# Nanobody variants against a SnoaL-like domain-containing protein

The target is a SnoaL-like domain-containing protein from Gammaproteobacteria.

Target sequence: MQKDTCVAQVLEAARVLVAAFARTDTEAYFAAFSEDASFIFHTWPQPLLSRAAYREVWEGWLRDDGFEVLECQSSNTFVSLQGEDVAIFTHDVATRLRIQGEESLSHERETIVFRREPQQGRWLAVHEHLSPAPAP

Starting nanobody: QVQLQESGGGLVQAGGSLRLSCAASGSGFRFDIMGWYRQAPGKQRELVAHSTSDGSTKYADSVKGRFTISRDNAKNTVYLQMNSLKPEDTAVYYCNALKWGPPHLALDYWGQGTQVTVSS

All structures and outcomes here are computed rather than measured, with each effect judged by comparing predicted interfaces.

## CDR3 beside target Leu97 and Ile99

The first variant changes binder leucine 105 (numbered sequentially along the chain) to glycine. This CDR3 leucine rests against target Leu97 and Ile99. The replacement enhances predicted affinity, and the variant becomes the parent, the design on which further replacements are made. Gly105 only grazes the target. Binder Ala106 trades a backbone hydrogen bond to target Ser104 for contact with Thr43, and binder Leu107 reaches target Glu102. Glycine may let the loop settle more comfortably.

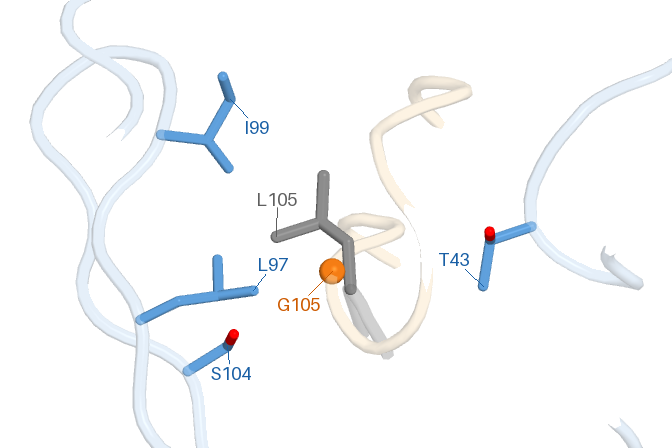
Leucine 105 to glycine beside target Thr43, Leu97, Ile99 and Ser104, with the old residue gray, the new orange and the target blue. Throughout, dashed lines are the polar contacts of just the one model drawn; a bond that most other predictions lack is treated as absent in the text.

## CDR1 and CDR3 around target Gln100

In CDR1, phenylalanine 29, which lies against target Gln100, goes to tryptophan. Relative to the parent, predicted binding deteriorates. The larger ring finds no additional partner, and binder Leu107 loses target Glu102, which may explain the cost.

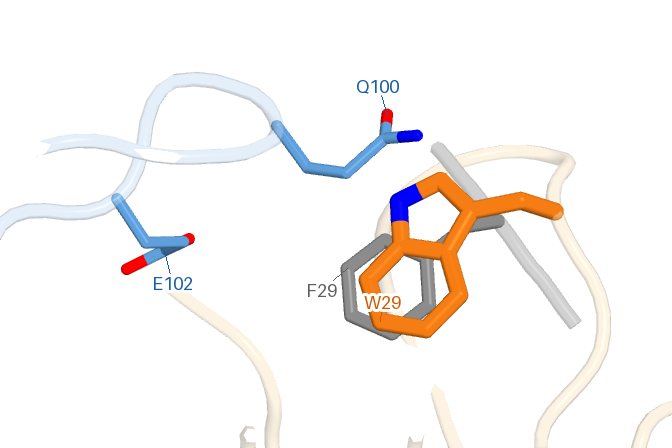
Phenylalanine 29 to tryptophan, with target Gln100 and Glu102.

The next variant takes phenylalanine 29 to lysine and alanine 106 to leucine, at contacts with target Gln100 and Thr43 respectively. With both in place, the binder is predicted to underperform the parent. Lys29 hydrogen-bonds to the Gln100 backbone and touches target Glu102, while Leu106 stays on Thr43. Binder Leu107 again loses Glu102, but neither replacement can be blamed alone.

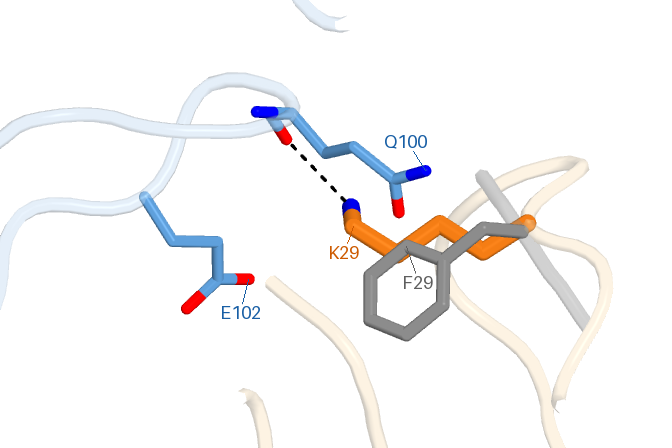
Phenylalanine 29 to lysine, with target Gln100 and Glu102.

Lysine 99 to serine comes together with alanine 106 to proline. The lysine leans on target Gln100, the alanine on target Thr43. The pair is expected to leave the binder holding the target more tightly, and both are carried forward. Ser99 hydrogen-bonds to Gln100, and Pro106 sits against target Ile99 and Ser104. Binder Arg30 gains a salt bridge to target Asp65 and a backbone hydrogen bond to Gln100, though binder Leu107 and Tyr109 let go of target Glu102. A stiffer loop and better polar pairing could both contribute.

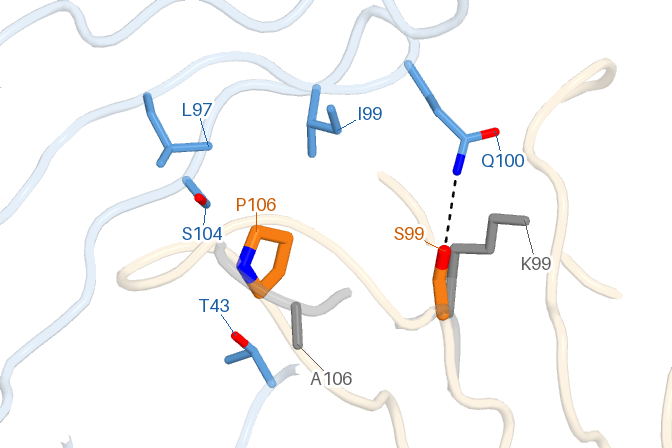
Lysine 99 to serine and alanine 106 to proline, with target Thr43, Ile99, Gln100 and Ser104.

Arginine 30 to glycine is paired with glycine 105 to serine. The arginine holds target Asp65 and Gln100, while Gly105 skims target Thr43, Leu97 and Ser104. The double replacement greatly reduces predicted affinity. Gly30 makes no lasting contact, Ser105 adds little, and binder Ser99 loses its hydrogen bond. The missing salt bridge is a plausible cause, although the serine may share responsibility.

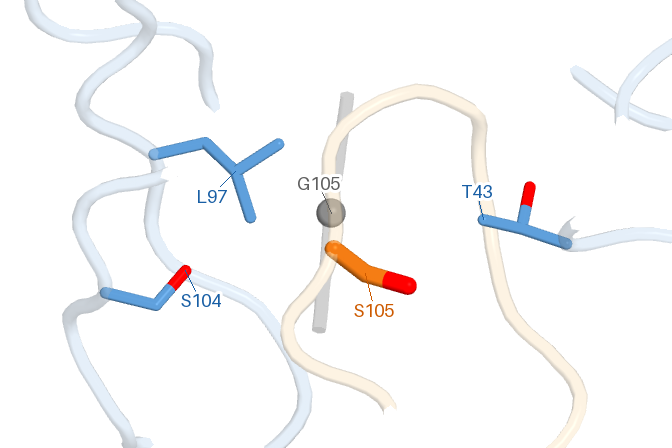
Glycine 105 to serine, with target Thr43, Leu97 and Ser104.

## The CDR3 tip and the target's nonpolar surface

Histidine 104 goes to lysine, and proline 106 to tyrosine. The histidine lies among target Phe21, Val93, Thr95 and Leu130, hydrogen-bonding to Glu108 and, through backbone, to Ser106; the proline touches target Ile99 and Ser104. Against the parent, modelled binding deteriorates sharply. No reliable pose emerges, so contacts cannot tell us which replacement matters.

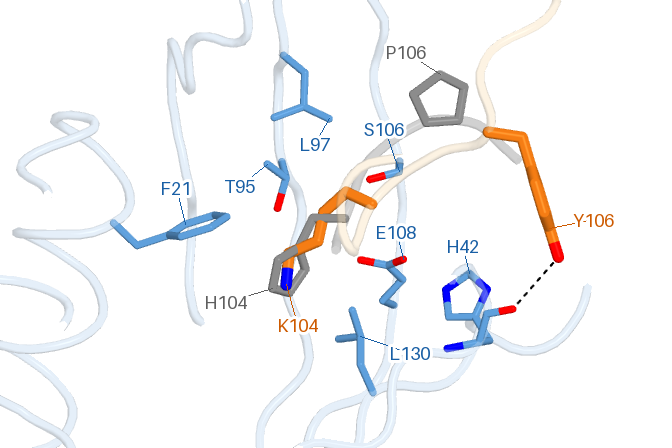
Histidine 104 to lysine and proline 106 to tyrosine, with target Phe21, Thr95, Ser106, Glu108 and Leu130.

Phenylalanine 29 to tyrosine accompanies proline 102 to leucine. Phe29 now touches target Gln100 and Glu102, while Pro102 nestles against target Trp61, Phe67 and Ile99, with a backbone hydrogen bond to Thr43. With these in place, the binder is predicted to fall far short of the parent. Its placement is uncertain, and the two effects cannot be separated.

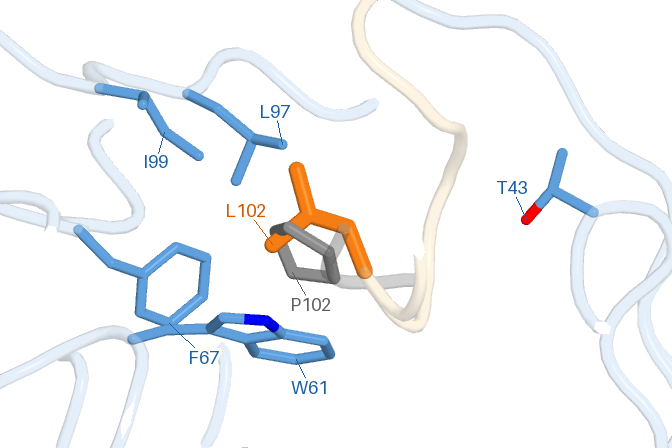
Proline 102 to leucine, with target Thr43, Trp61, Phe67 and Ile99.

## The CDR3 flank between target Thr43 and Ile99

Binder leucine 107, now resting on target Thr43, goes to arginine. This is expected to leave the binder holding much less tightly. Arg107 only brushes target Ile99 and Gln100, while binder Pro103 and Pro106 lose target Tyr54 and Ile99 respectively. A long, charged side chain here seems to disturb packing along the loop.

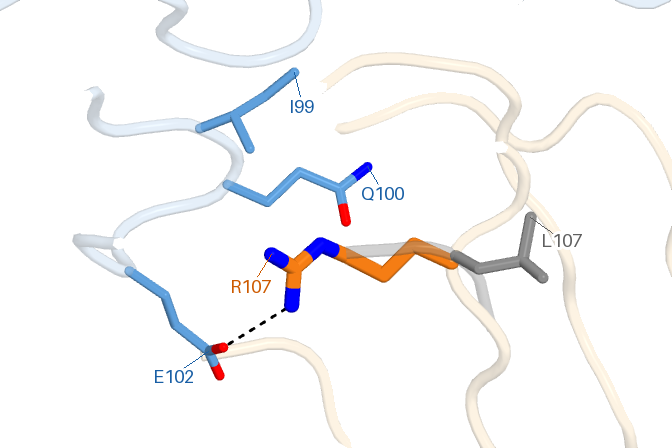
Leucine 107 to arginine near target Ile99, Gln100 and Glu102, with the parent laid onto the new pose.

Glycine 105, in glancing contact with target Thr43, Leu97 and Ser104, goes to asparagine. The replacement reduces predicted affinity. Asn105 hardly engages the target, and although binder His104 gains a hydrogen bond to target Thr95, binder Pro106 comes off target Ile99. The added side chain may displace its neighbor.

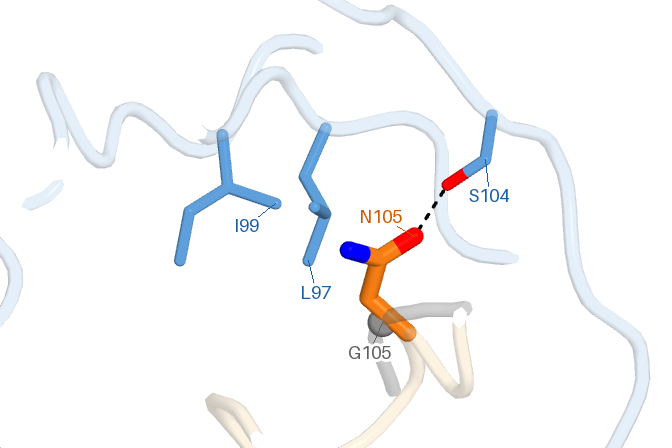
Glycine 105 to asparagine, with target Leu97, Ile99 and Ser104.

The same lightly engaged glycine 105 next goes to phenylalanine. Relative to the parent, computed binding deteriorates markedly. The ring does lie against target Leu97 and Ile99, but binder Pro106 again loses Ile99, and binder Ser99 loses its bond to target Gln100. Since leucine, asparagine and phenylalanine all trail glycine, small size or backbone freedom probably matters more here than direct contact.

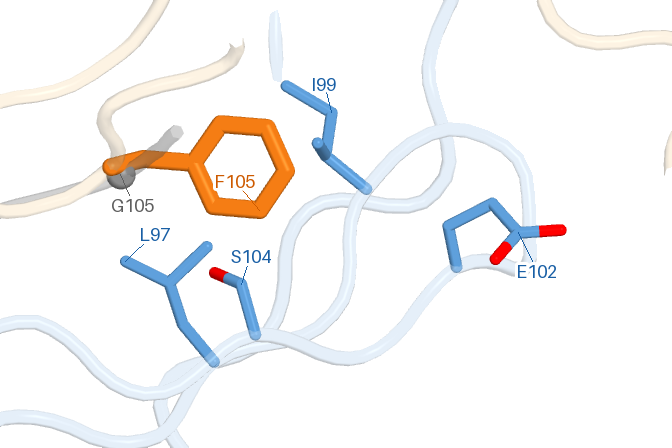
Glycine 105 to phenylalanine, with target Leu97, Ile99, Glu102 and Ser104.

## CDR1 at target Asp65

Binder arginine 30, which pairs with target Asp65 and contacts Gln100, goes to histidine. With histidine in place, the binder is predicted to underperform the parent badly, and it cannot be placed with confidence. Histidine is shorter and mostly neutral, so this single replacement suggests that arginine's reach and charge matter.

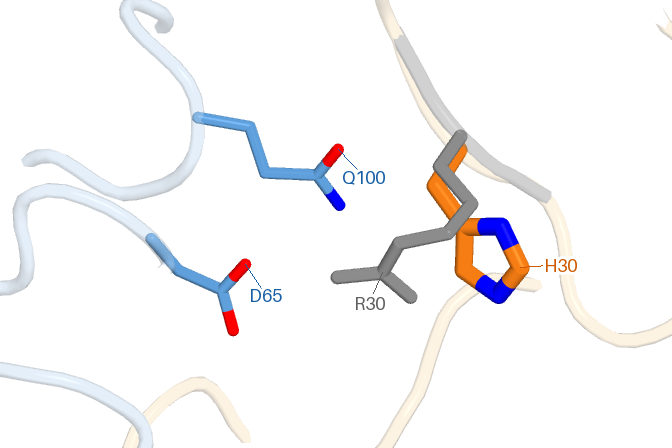
Arginine 30 to histidine, laid onto the parent's pose beside target Asp65 and Gln100.

## The CDR3 tip from target Thr43 to Glu108

Binder proline 103, seated against target Phe41, Tyr54 and Trp61, goes to isoleucine. This is expected to loosen binding greatly. The model offers no dependable pose. Isoleucine is also nonpolar, so proline's compact ring or constrained backbone is probably what counts.

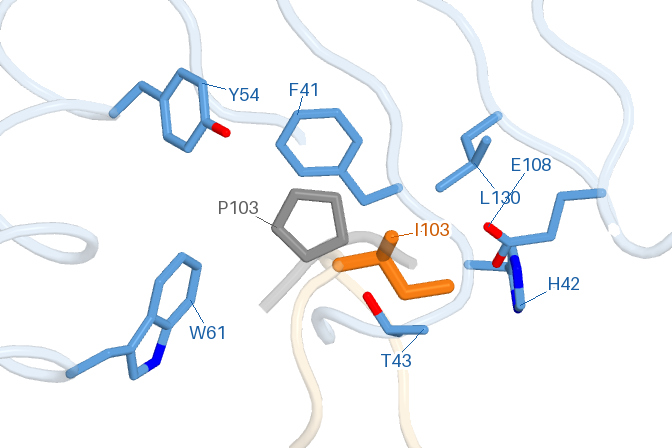
Proline 103 to isoleucine, laid onto the parent's pose beside target Phe41, Tyr54 and Trp61.

Its neighbor proline 102, lying against target Trp61, Phe67 and Ile99, goes to threonine. The replacement strongly reduces predicted affinity and leaves the binding geometry unresolved. Threonine may loosen the turn while bringing a hydroxyl to a nonpolar patch.

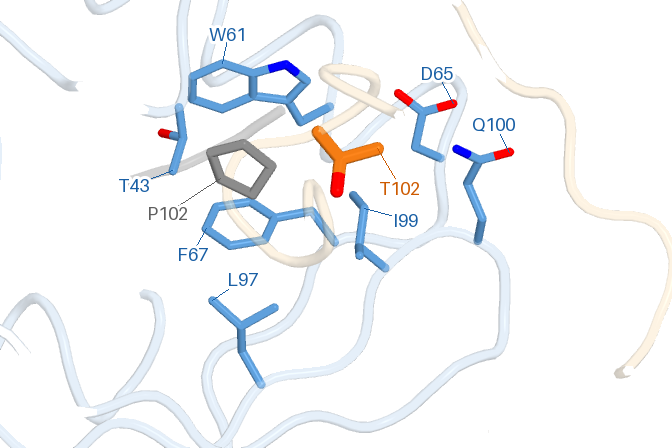
Proline 102 to threonine, laid onto the parent's pose beside target Thr43, Trp61, Phe67 and Ile99.

On that same patch, proline 102 goes to arginine. Compared with the parent, predicted binding deteriorates steeply, again without a trustworthy pose. Charge should suit this surface poorly, but similar results with threonine and the leucine-containing pair point toward a need for proline itself.

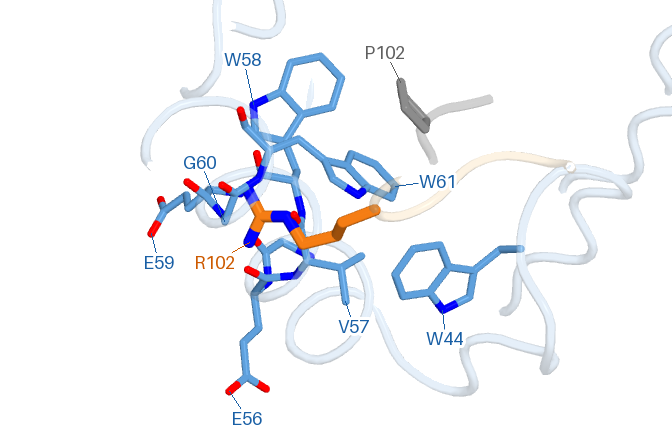
Proline 102 to arginine, laid onto the parent's pose, with target Trp44 and Arg55 through Trp61.

Binder glycine 101, whose backbone hydrogen-bonds to target Thr43, goes to tryptophan. With this in place, the binder is predicted to lag far behind the parent. No convincing complex emerges; such a close backbone approach probably leaves no room for an indole.

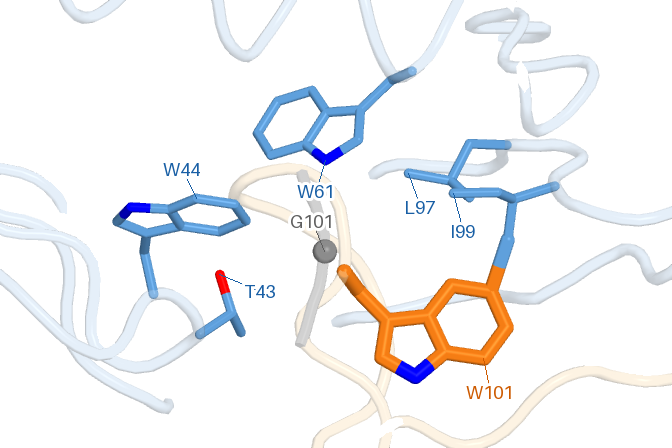
Glycine 101 to tryptophan, with target Thr43, Trp44 and Trp61.

Binder histidine 104 goes to glycine. The histidine touches target Phe21, Val93, Thr95 and Leu130 and hydrogen-bonds to Ser106 and Glu108. The replacement is expected to leave the binder holding more tightly, and this variant becomes the parent. Gly104 makes backbone hydrogen bonds to both Ser106 and Glu108, and binder Pro103 exchanges target Tyr54 for Phe21. The backbone apparently satisfies these polar partners without the cost of burying an imidazole.

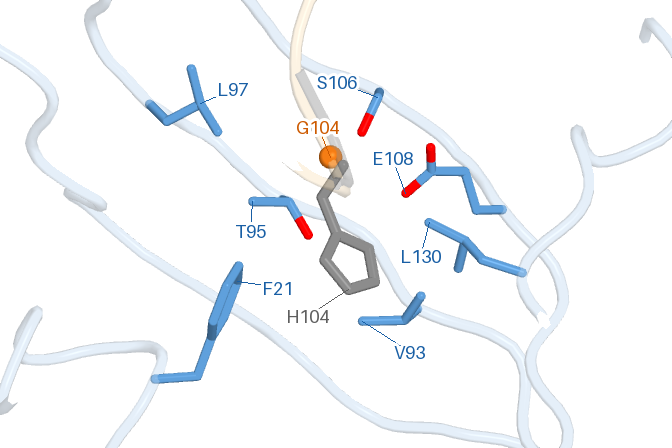
Histidine 104 to glycine, with target Phe21, Thr95, Ser106, Glu108 and Leu130.

Binder proline 103, now against target Phe21, Phe41 and Trp61, goes to asparagine. The replacement greatly reduces predicted affinity, and the pose is too uncertain to read. As with isoleucine, losing the ring may undo the turn, and an amide is a poor match for these aromatics.

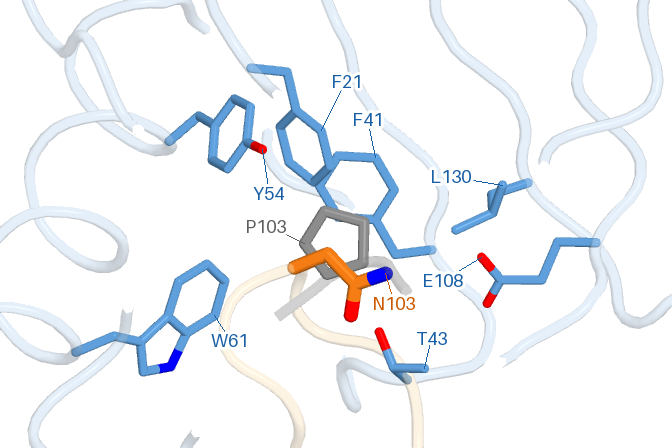
Proline 103 to asparagine, laid onto the parent's pose beside target Phe21, Phe41 and Trp61.

## The whole interface

The best design carries lysine 99 to serine, histidine 104 to glycine, leucine 105 to glycine and alanine 106 to proline. It is predicted to bind far better than the starting nanobody, with a confidently modelled interface.

Final sequence: QVQLQESGGGLVQAGGSLRLSCAASGSGFRFDIMGWYRQAPGKQRELVAHSTSDGSTKYADSVKGRFTISRDNAKNTVYLQMNSLKPEDTAVYYCNALSWGPPGGPLDYWGQGTQVTVSS

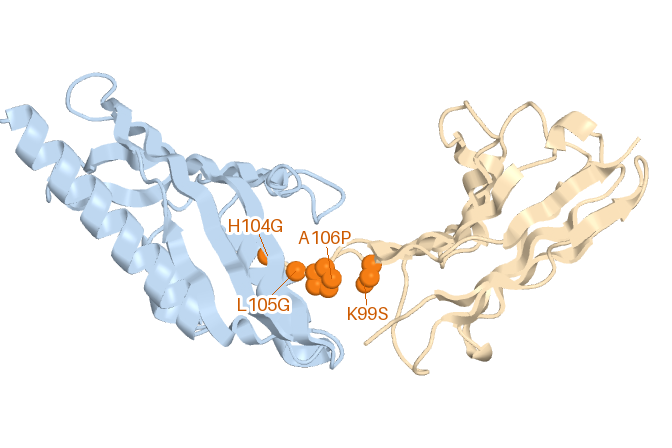
The final complex, with the target pale blue, the binder pale orange and side chains that differ from the start as orange spheres.

The predictions favor a compact CDR3 tip built from glycine and proline. Binder Gly101 and Gly104 offer backbone hydrogen bonds, the first to target Thr43 and the second to target Ser106 and Glu108. Between them, Pro102 and Pro103 fit a largely aromatic surface that includes target Phe21, Phe41, Trp61 and Phe67. Binder Trp100 covers target Thr43, Trp44 and Pro45, though no variant tests it.

Around the tip, the favored binder has glycine at 105, nonpolar leucine at 107 and arginine at 30 to reach target Asp65. Its Ser99 and Pro106 are supported only as a pair, and nothing tried improves on its Phe29.

The predictions argue against replacing either tip proline, adding bulk at binder positions 101 or 105, putting arginine at 107, or giving up the salt bridge. At binder positions 104 and 105, glycine outdoes side chains that touch more of the target, so the fit of the whole loop seems to matter more than added contact.